# Mutating a minibinder against a DUF4412 domain protein

The target is a DUF4412 domain-containing protein from Flavobacterium.

Target sequence: MKKITLLLAALVLSATHSYAQIKVTKIKNKDKDHYIATVIGYPVTGVYSYVNQIEPITILNPDGTGIMQNEDLVKENIIWGIECTESGVPVFKEGFNSASYSFWYKKSDTAKSKSEDENEWILQSFSIHHDKMKMFISGERVKEYIE

Starting binder sequence: GPFITVRAEARLREGVDVRVKVETDGGDEESFDLNAKRPSGVLTADLDGVDQFVIEVERNGEEVFHSPAIDVPNMDEEAAVALADMARALRRLQ

Backbone model:
Amino acid sequence: MKKITLLLAALVLSATHSYAQIKVTKIKNKDKDHYIATVIGYPVTGVYSYVNQIEPITILNPDGTGIMQNEDLVKENIIWGIECTESGVPVFKEGFNSASYSFWYKKSDTAKSKSEDENEWILQSFSIHHDKMKMFISGERVKEYIE
Amino acid sequence: GPFITVRAEARLREGVDVRVKVETDGGDEESFDLNAKRPSGVLTADLDGVDQFVIEVERNGEEVFHSPAIDVPNMDEEAAVALADMARALRRLQ
Repeated sequence: MKKITLLLAALVLSATHSYAQIKVTKIKNKDKDHYIATVIGYPVTGVYSYVNQIEPITILNPDGTGIMQNEDLVKENIIWGIECTESGVPVFKEGFNSASYSFWYKKSDTAKSKSEDENEWILQSFSIHHDKMKMFISGERVKEYIE
Repeated sequence: GPFITVRAEARLREGVDVRVKVETDGGDEESFDLNAKRPSGVLTADLDGVDQFVIEVERNGEEVFHSPAIDVPNMDEEAAVALADMARALRRLQ
């Protein structure tokens, strides 16, 4: 009886440890704390583009780095994340067979960023359409996914 | 009651549809469309009894913009962001 109980306790600890592997980064915007992560249970990393266009692109890397390209087609290095709780639970709301999240990014190129405004974290919407298997940044930049 | 007005910056090109989709208390979806067959640049959607809505833009049946779900009680802030994003999407279709 004791040996079986100890084995079950060890298995539970192993399972809970696996859930605690999500990296959470604390950021500050307008004197308010936010938490971000790059893992939310959907394949959010990869390349986003406007429909039927090659450029401008956005690239989201698993390590929290990325590329943001705007209308001038200049590729800017960014850091990014999706808002979560301090413990790494994604913050979202549901509706219309979809889920909406907060996408945060910041320019990371120190050679080009001299002002506080250029270094501020920027908030954009991020939405996942489950019935269409599409993800949108700001409603415009899209990536398809397969589940 | 509450309502939302969506205005296209210019007369929509053929094949472009701007849509407000609403979900009522009963769970039904309703759509309000602005397209080239309605030459006015304004769409008004009645939001009485509506919890959430989305704004969509299609070109030739392909979705080119989709807003997040917008909560009616908070729509002043949420819709302003979505409408700005939609306006950029419409300019790309010119």

All structures and effects on binding here come from comparing computed models, and none has been measured.

## 1. R88K

Binder R88, on the helix, forms a salt bridge with target E140. Versus the starting design, our first incumbent, R88K is predicted to bind about equally well.

The lysine only grazes E140, and binder F65 also loses contact with that glutamate. This particular salt bridge appears dispensable, at least when the positive charge remains. The incumbent keeps R88.

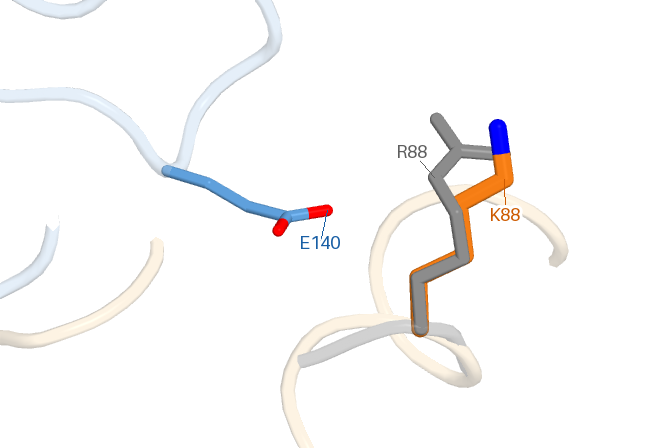
R88K near target E140, with the old side chain in gray, the new one in orange and target residues in blue. Throughout, dashed lines are the polar contacts of just the one model drawn; only those that persist from model to model count as bonds in the text.

## 2. R92L

Binder R92, further along the helix, hydrogen-bonds to and rests against target Y50, and forms salt bridges with target E71 and E140. If R92L were made, binding would probably be compromised.

The mutant cannot be placed reliably on the target. Leucine has neither charge nor a side-chain hydrogen-bond donor, so it likely suits this acidic patch poorly. R92 stays.

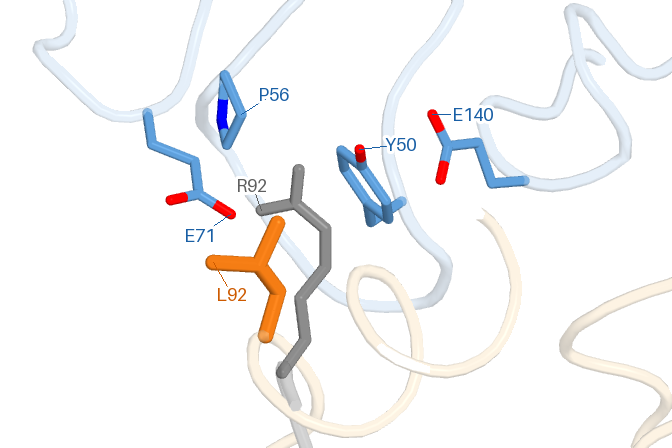
R92L with target Y50, P56, E71 and E140.

## 3. F65Y

Binder F65, in strand 6, lies against target G139 and E140. For F65Y, the computed consequence is that binding worsens.

The mutant's position on the target is uncertain. Tyrosine adds only a hydroxyl, which may lack room or a hydrogen-bond partner where the ring sits. The mutation is dropped.

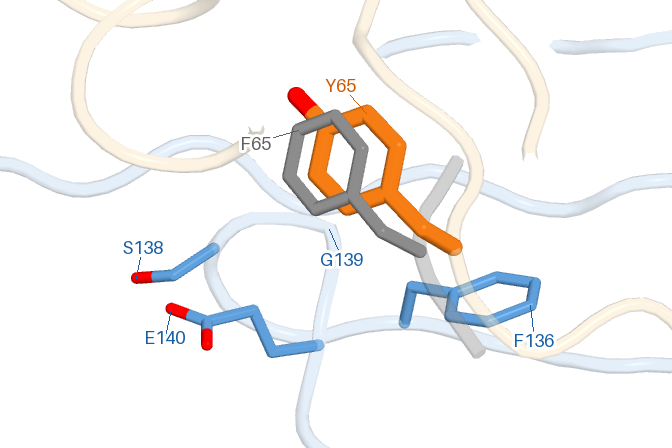
F65Y with target F136, S138, G139 and E140.

## 4. D71G

Binder D71, in the loop after strand 6, sits against target K93 and forms a salt bridge with it. Against the target, the D71G mutant is predicted to perform worse than the incumbent.

No dependable bound structure emerges. Glycine removes the charge partner for K93 and can make a loop more flexible, and either could explain the loss. D71 stays.

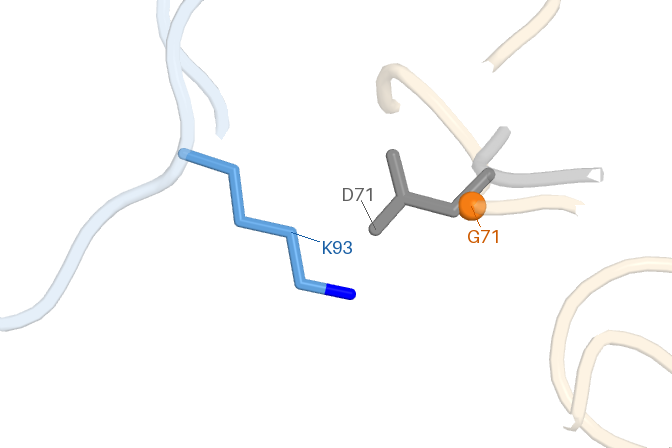
D71G beside target K93.

## 5. I4V

Binder I4, in strand 1, has no consistent contact with the target. Mutant I4V, predicted affinity: up.

Valine makes no consistent contact either. Elsewhere, the backbone of binder A89 gains a hydrogen bond to target E140, and binder D85 no longer sits close to that like-charged residue. Removing a methyl group may let the helix settle differently, though any such effect is indirect. I4V becomes the incumbent.

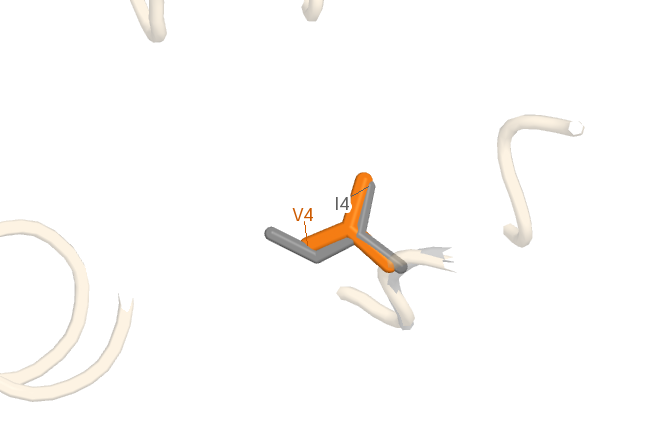
I4V, with no target residue near enough to draw.

## 6. E78D

Binder E78, early in the helix, also forms a salt bridge with target K93. With E78D included, the binder is expected to underperform the incumbent.

The model gives no trustworthy placement. Aspartate keeps the charge but is a methylene shorter, which suggests that reaching K93 from the helix takes the length of glutamate. E78 stays.

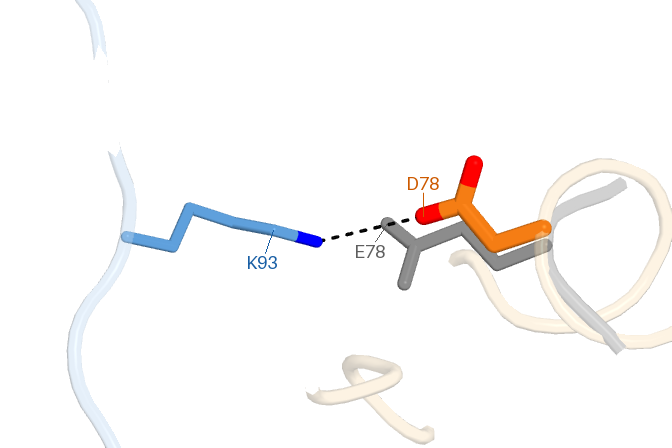
E78D beside target K93.

## 7. S67P

Binder S67, in the loop just after strand 6, only brushes target H129. Versus the incumbent, S67P is predicted to bind far worse.

How the mutant would dock is unresolved. Its neighbor, binder H66, makes a backbone hydrogen bond with target G139, and the bulkier, constrained proline may distort this closely fitted stretch. The mutation is dropped.

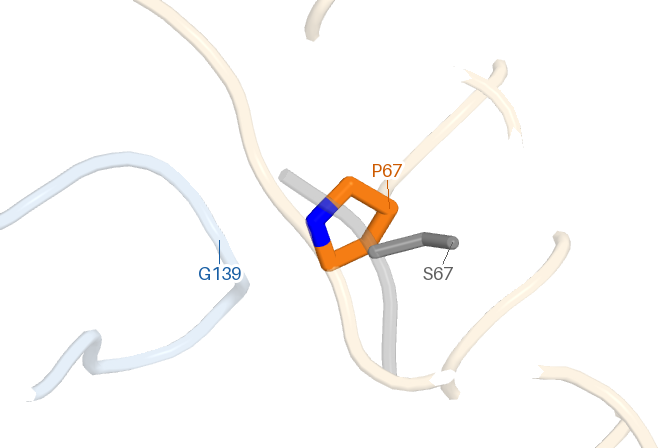
S67P near target G139.

## 8. E62H

Binder E62, in strand 6, leans on target V51 and hydrogen-bonds to target N52. If E62H were made, binding would probably suffer.

There is no reliable bound model to inspect. A histidine ring may be unable to reproduce the fit of glutamate, whose flexible chain can lie along V51 while presenting an acceptor to N52. E62 stays.

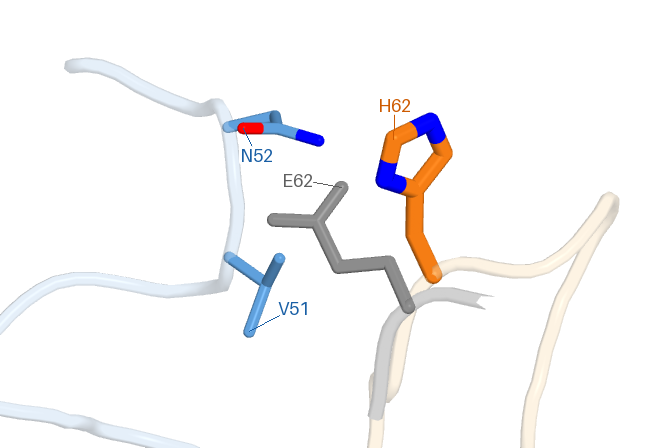
E62H with target V51 and N52.

## 9. E9Q

Binder E9, in strand 1, makes no lasting contact with the target. The modelled consequence of E9Q is that binding holds about level.

Glutamine also stays clear of the interface, and the only contact gained is between binder D85 and target S138. Charge at this position seems to matter little. The incumbent keeps E9.

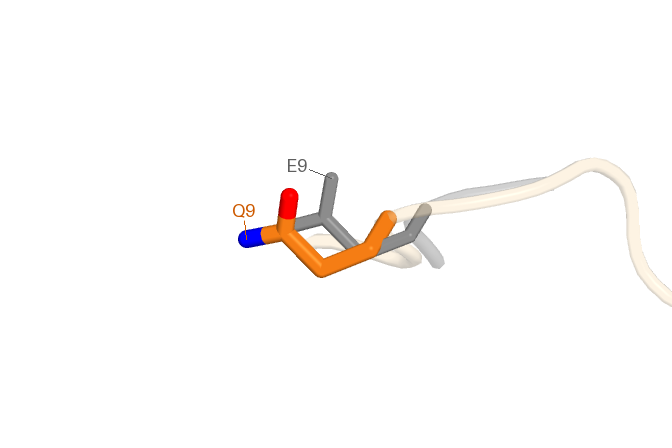
E9Q, with no target residue close enough to show.

## 10. R92Q

In the incumbent, binder R92 rests on target Y50 and pairs with the charge of target E71. Against the target, the R92Q mutant is predicted to perform far worse than the incumbent.

Its binding geometry is in doubt. Glutamine can donate hydrogen bonds but is shorter and neutral, so polarity alone does not appear to replace arginine. The mutation is dropped.

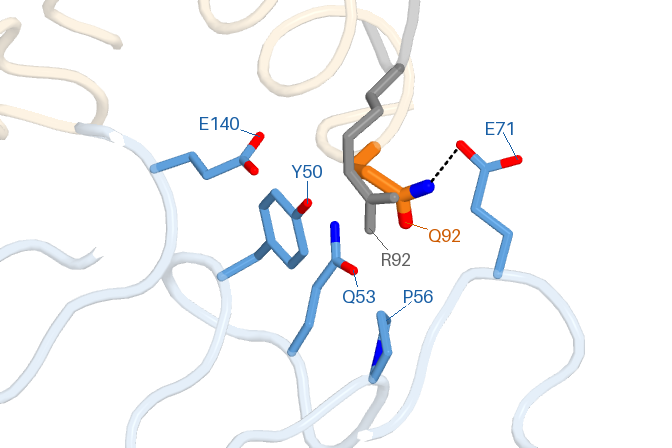
R92Q with target Y50, Q53, P56, E71 and E140.

## 11. R92F

This mutant puts an aromatic ring in place of binder R92, which lies on target Y50 and bridges to target E71. Mutant R92F, predicted affinity: sharply down.

The model does not settle on a convincing complex. Phenylalanine could in principle stack on Y50, but it offers nothing to E71, again pointing to a need for positive charge. R92 stays.

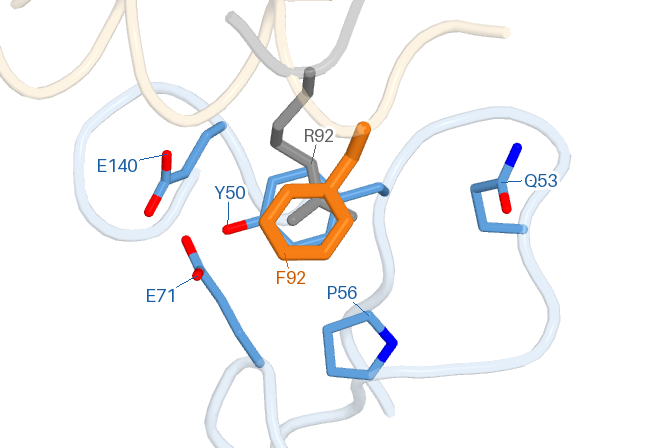
R92F with target Y50, Q53, P56, E71 and E140.

## 12. P73V

Binder P73, in the loop leading to the helix, has no regular contact with the target. With P73V included, the binder is expected to outbind the incumbent by a wide margin.

Valine has no regular contact either, but the interface shifts. Binder D25 replaces binder E23 against target F96, and binder Q52 gains a hydrogen bond to the F96 backbone. Binder H66 now meets target K132, while binder P68 leaves target S125.

Releasing the proline's constraint may let the binder seat better, although the contacts do not establish the cause. The incumbent now carries I4V+P73V.

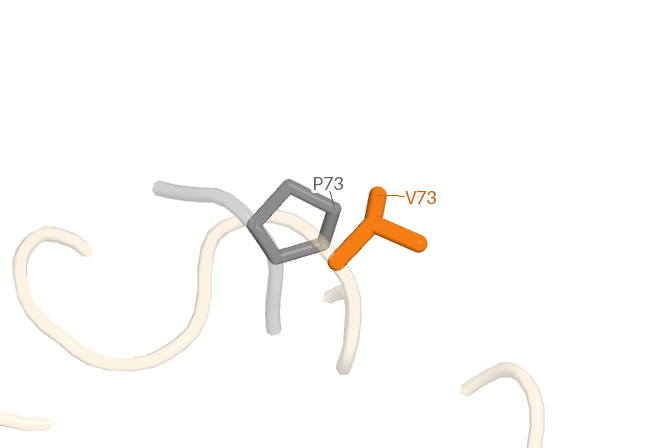
P73V, with no target residue within drawing range.

## 13. R92T

Binder R92 now lies on target Y50, hydrogen-bonds to target Q53 and forms a salt bridge with target E71. Versus the incumbent, R92T is predicted to bind worse.

Threonine still touches Y50 but loses both polar interactions. At target E140, binder F65 gains contact and binder A89 stops packing. As with the other replacements here, the missing length and charge are the likely cause. R92 stays.

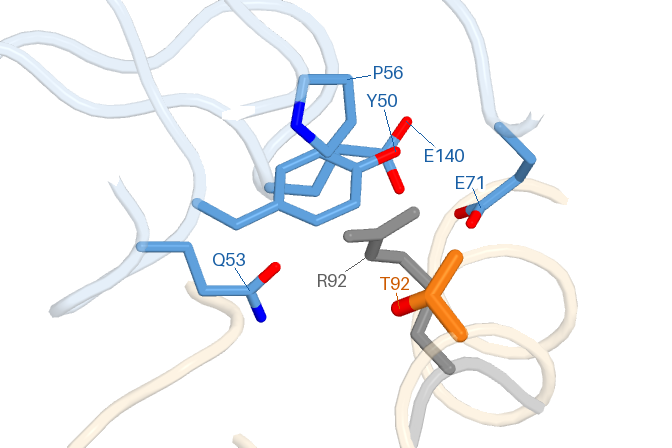
R92T with target Y50, Q53, P56, E71 and E140.

## 14. P68N

Binder P68, in the loop after strand 6, sits against target S127. If P68N were made, binding would probably be weakened.

Asparagine instead contacts and hydrogen-bonds to target S100, and binder R92 gains a salt bridge with target E140. However, binder A69 loses target F96, and binder A89 loses its backbone hydrogen bond to E140. The proline may hold this loop in a shape worth more than the new bonds. P68 stays.

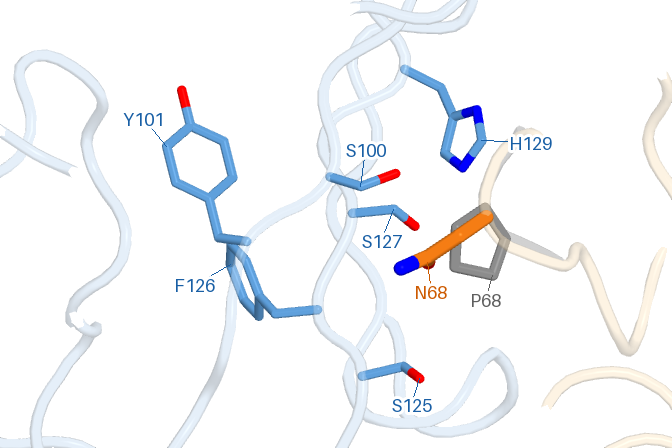
P68N with target S100, Y101, S125, F126, S127 and H129.

## 15. F53L

Binder F53, in strand 5, has only glancing contact with target F96. For F53L, the computed result is that binding is essentially unchanged.

Leucine is just as marginal to F96. At target E140, a salt bridge from binder R92 appears and the backbone hydrogen bond from binder A89 disappears. An aromatic ring seems unnecessary here, but the incumbent keeps F53.

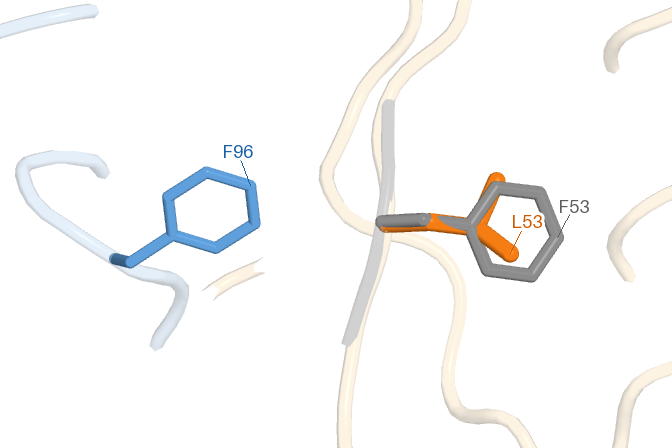
F53L near target F96.

## 16. A69V

Binder A69, in the loop after strand 6, hydrogen-bonds through its backbone to target K93 and nestles against target F96. Against the target, the A69V mutant is predicted to perform worse than the incumbent.

Valine keeps these contacts and adds target G95. Binder R92 trades its hydrogen bond to target Q53 for one to target Y50 and gains a salt bridge with target E140. Binder P68 leaves target S127, and binder A89 loses its hydrogen bond to E140. The extra bulk may nudge the binder out of position. A69 stays.

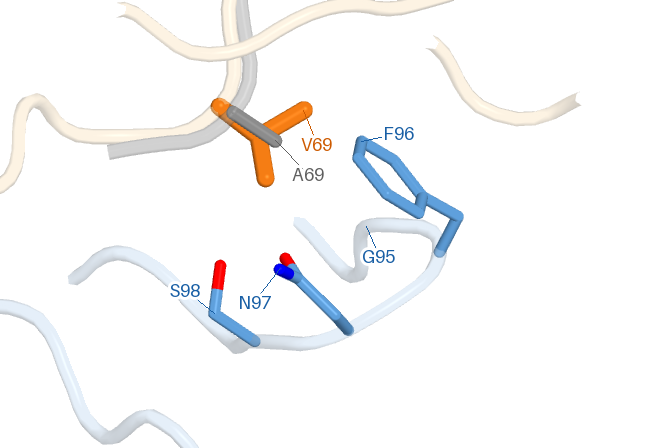
A69V with target G95, F96, N97 and S98.

## 17. A69H

Histidine now replaces binder A69, whose backbone bonds to target K93 and whose methyl sits by target F96. Mutant A69H, predicted affinity: down.

The histidine touches target G95 and hydrogen-bonds to target S98, but the K93 bond and F96 contact are gone. Together with the valine result, this suggests that the site suits a small side chain. The mutation is dropped.

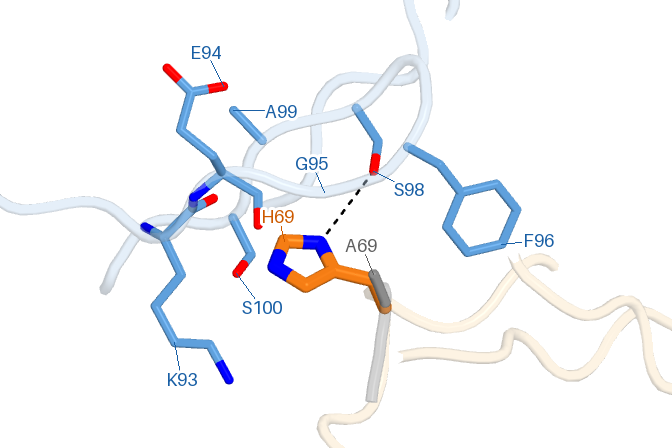
A69H with target K93, E94, G95, F96, S98, A99 and S100.

## 18. S67F

Binder S67, in the loop, makes only slight contact with target H129. With S67F included, the binder is expected to fall far short of the incumbent.

Phenylalanine presses on target G139. Binder E56 and E63 lose their salt bridges with target K132, binder Q52 loses its hydrogen bond to the target F96 backbone, and binder E62 approaches like-charged target E144. New contacts of binder E23 with F96 and of E63 with target H129 evidently do not compensate. Like proline, phenylalanine probably fits poorly in the space serine occupies. S67 stays.

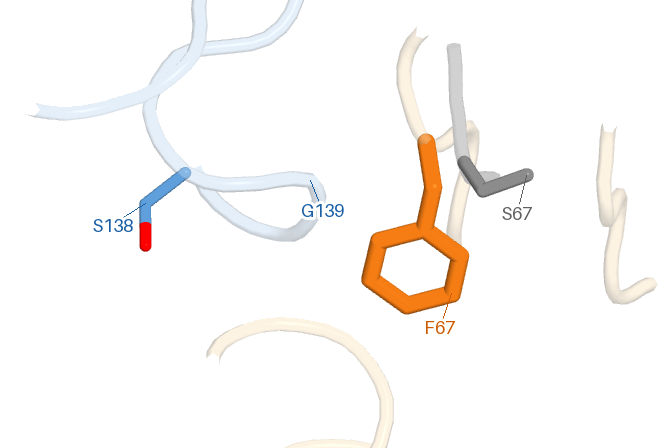
S67F with target S138 and G139.

## The best design and what the target wants

The best design is I4V+P73V, predicted to bind far better than the start.

Final binder sequence: GPFVTVRAEARLREGVDVRVKVETDGGDEESFDLNAKRPSGVLTADLDGVDQFVIEVERNGEEVFHSPAIDVVNMDEEAAVALADMARALRRLQ

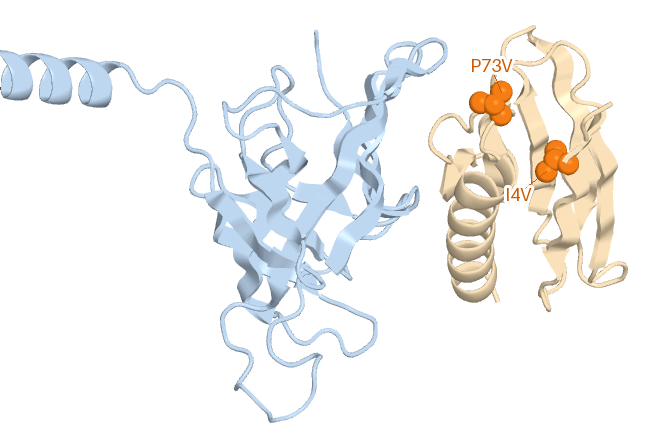
The final complex, with the target in pale blue, the binder in pale orange and the side chains at I4V and P73V as orange spheres.

The predictions favor a long, positive side chain at binder position 92, where arginine spans target Y50, Q53 and E71. They also favor acids facing target K93: aspartate at binder position 71 and the longer glutamate at 78.

Along strand 6 and the following loop, the models prefer binder E62 against target V51 and N52, F65 without a hydroxyl against target G139, small residues at 67 and 69, and proline at 68. Other modelled contacts were not mutated directly. Binder H66 pairs its backbone with target G139, binder D25, Q52 and V54 surround target F96, and binder E56 and E63 meet the charge of target K132.

The predictions argue against neutralizing R92, shortening E78, stripping the D71 side chain or crowding positions 67 and 69, even when a mutation adds contacts. Conservative changes at binder positions 9, 53 and 88 look tolerable. Both predicted gains come from valines with no steady target contact, at binder positions 4 and 73, suggesting that the best route is to keep the contacting residues and adjust the scaffold that presents them.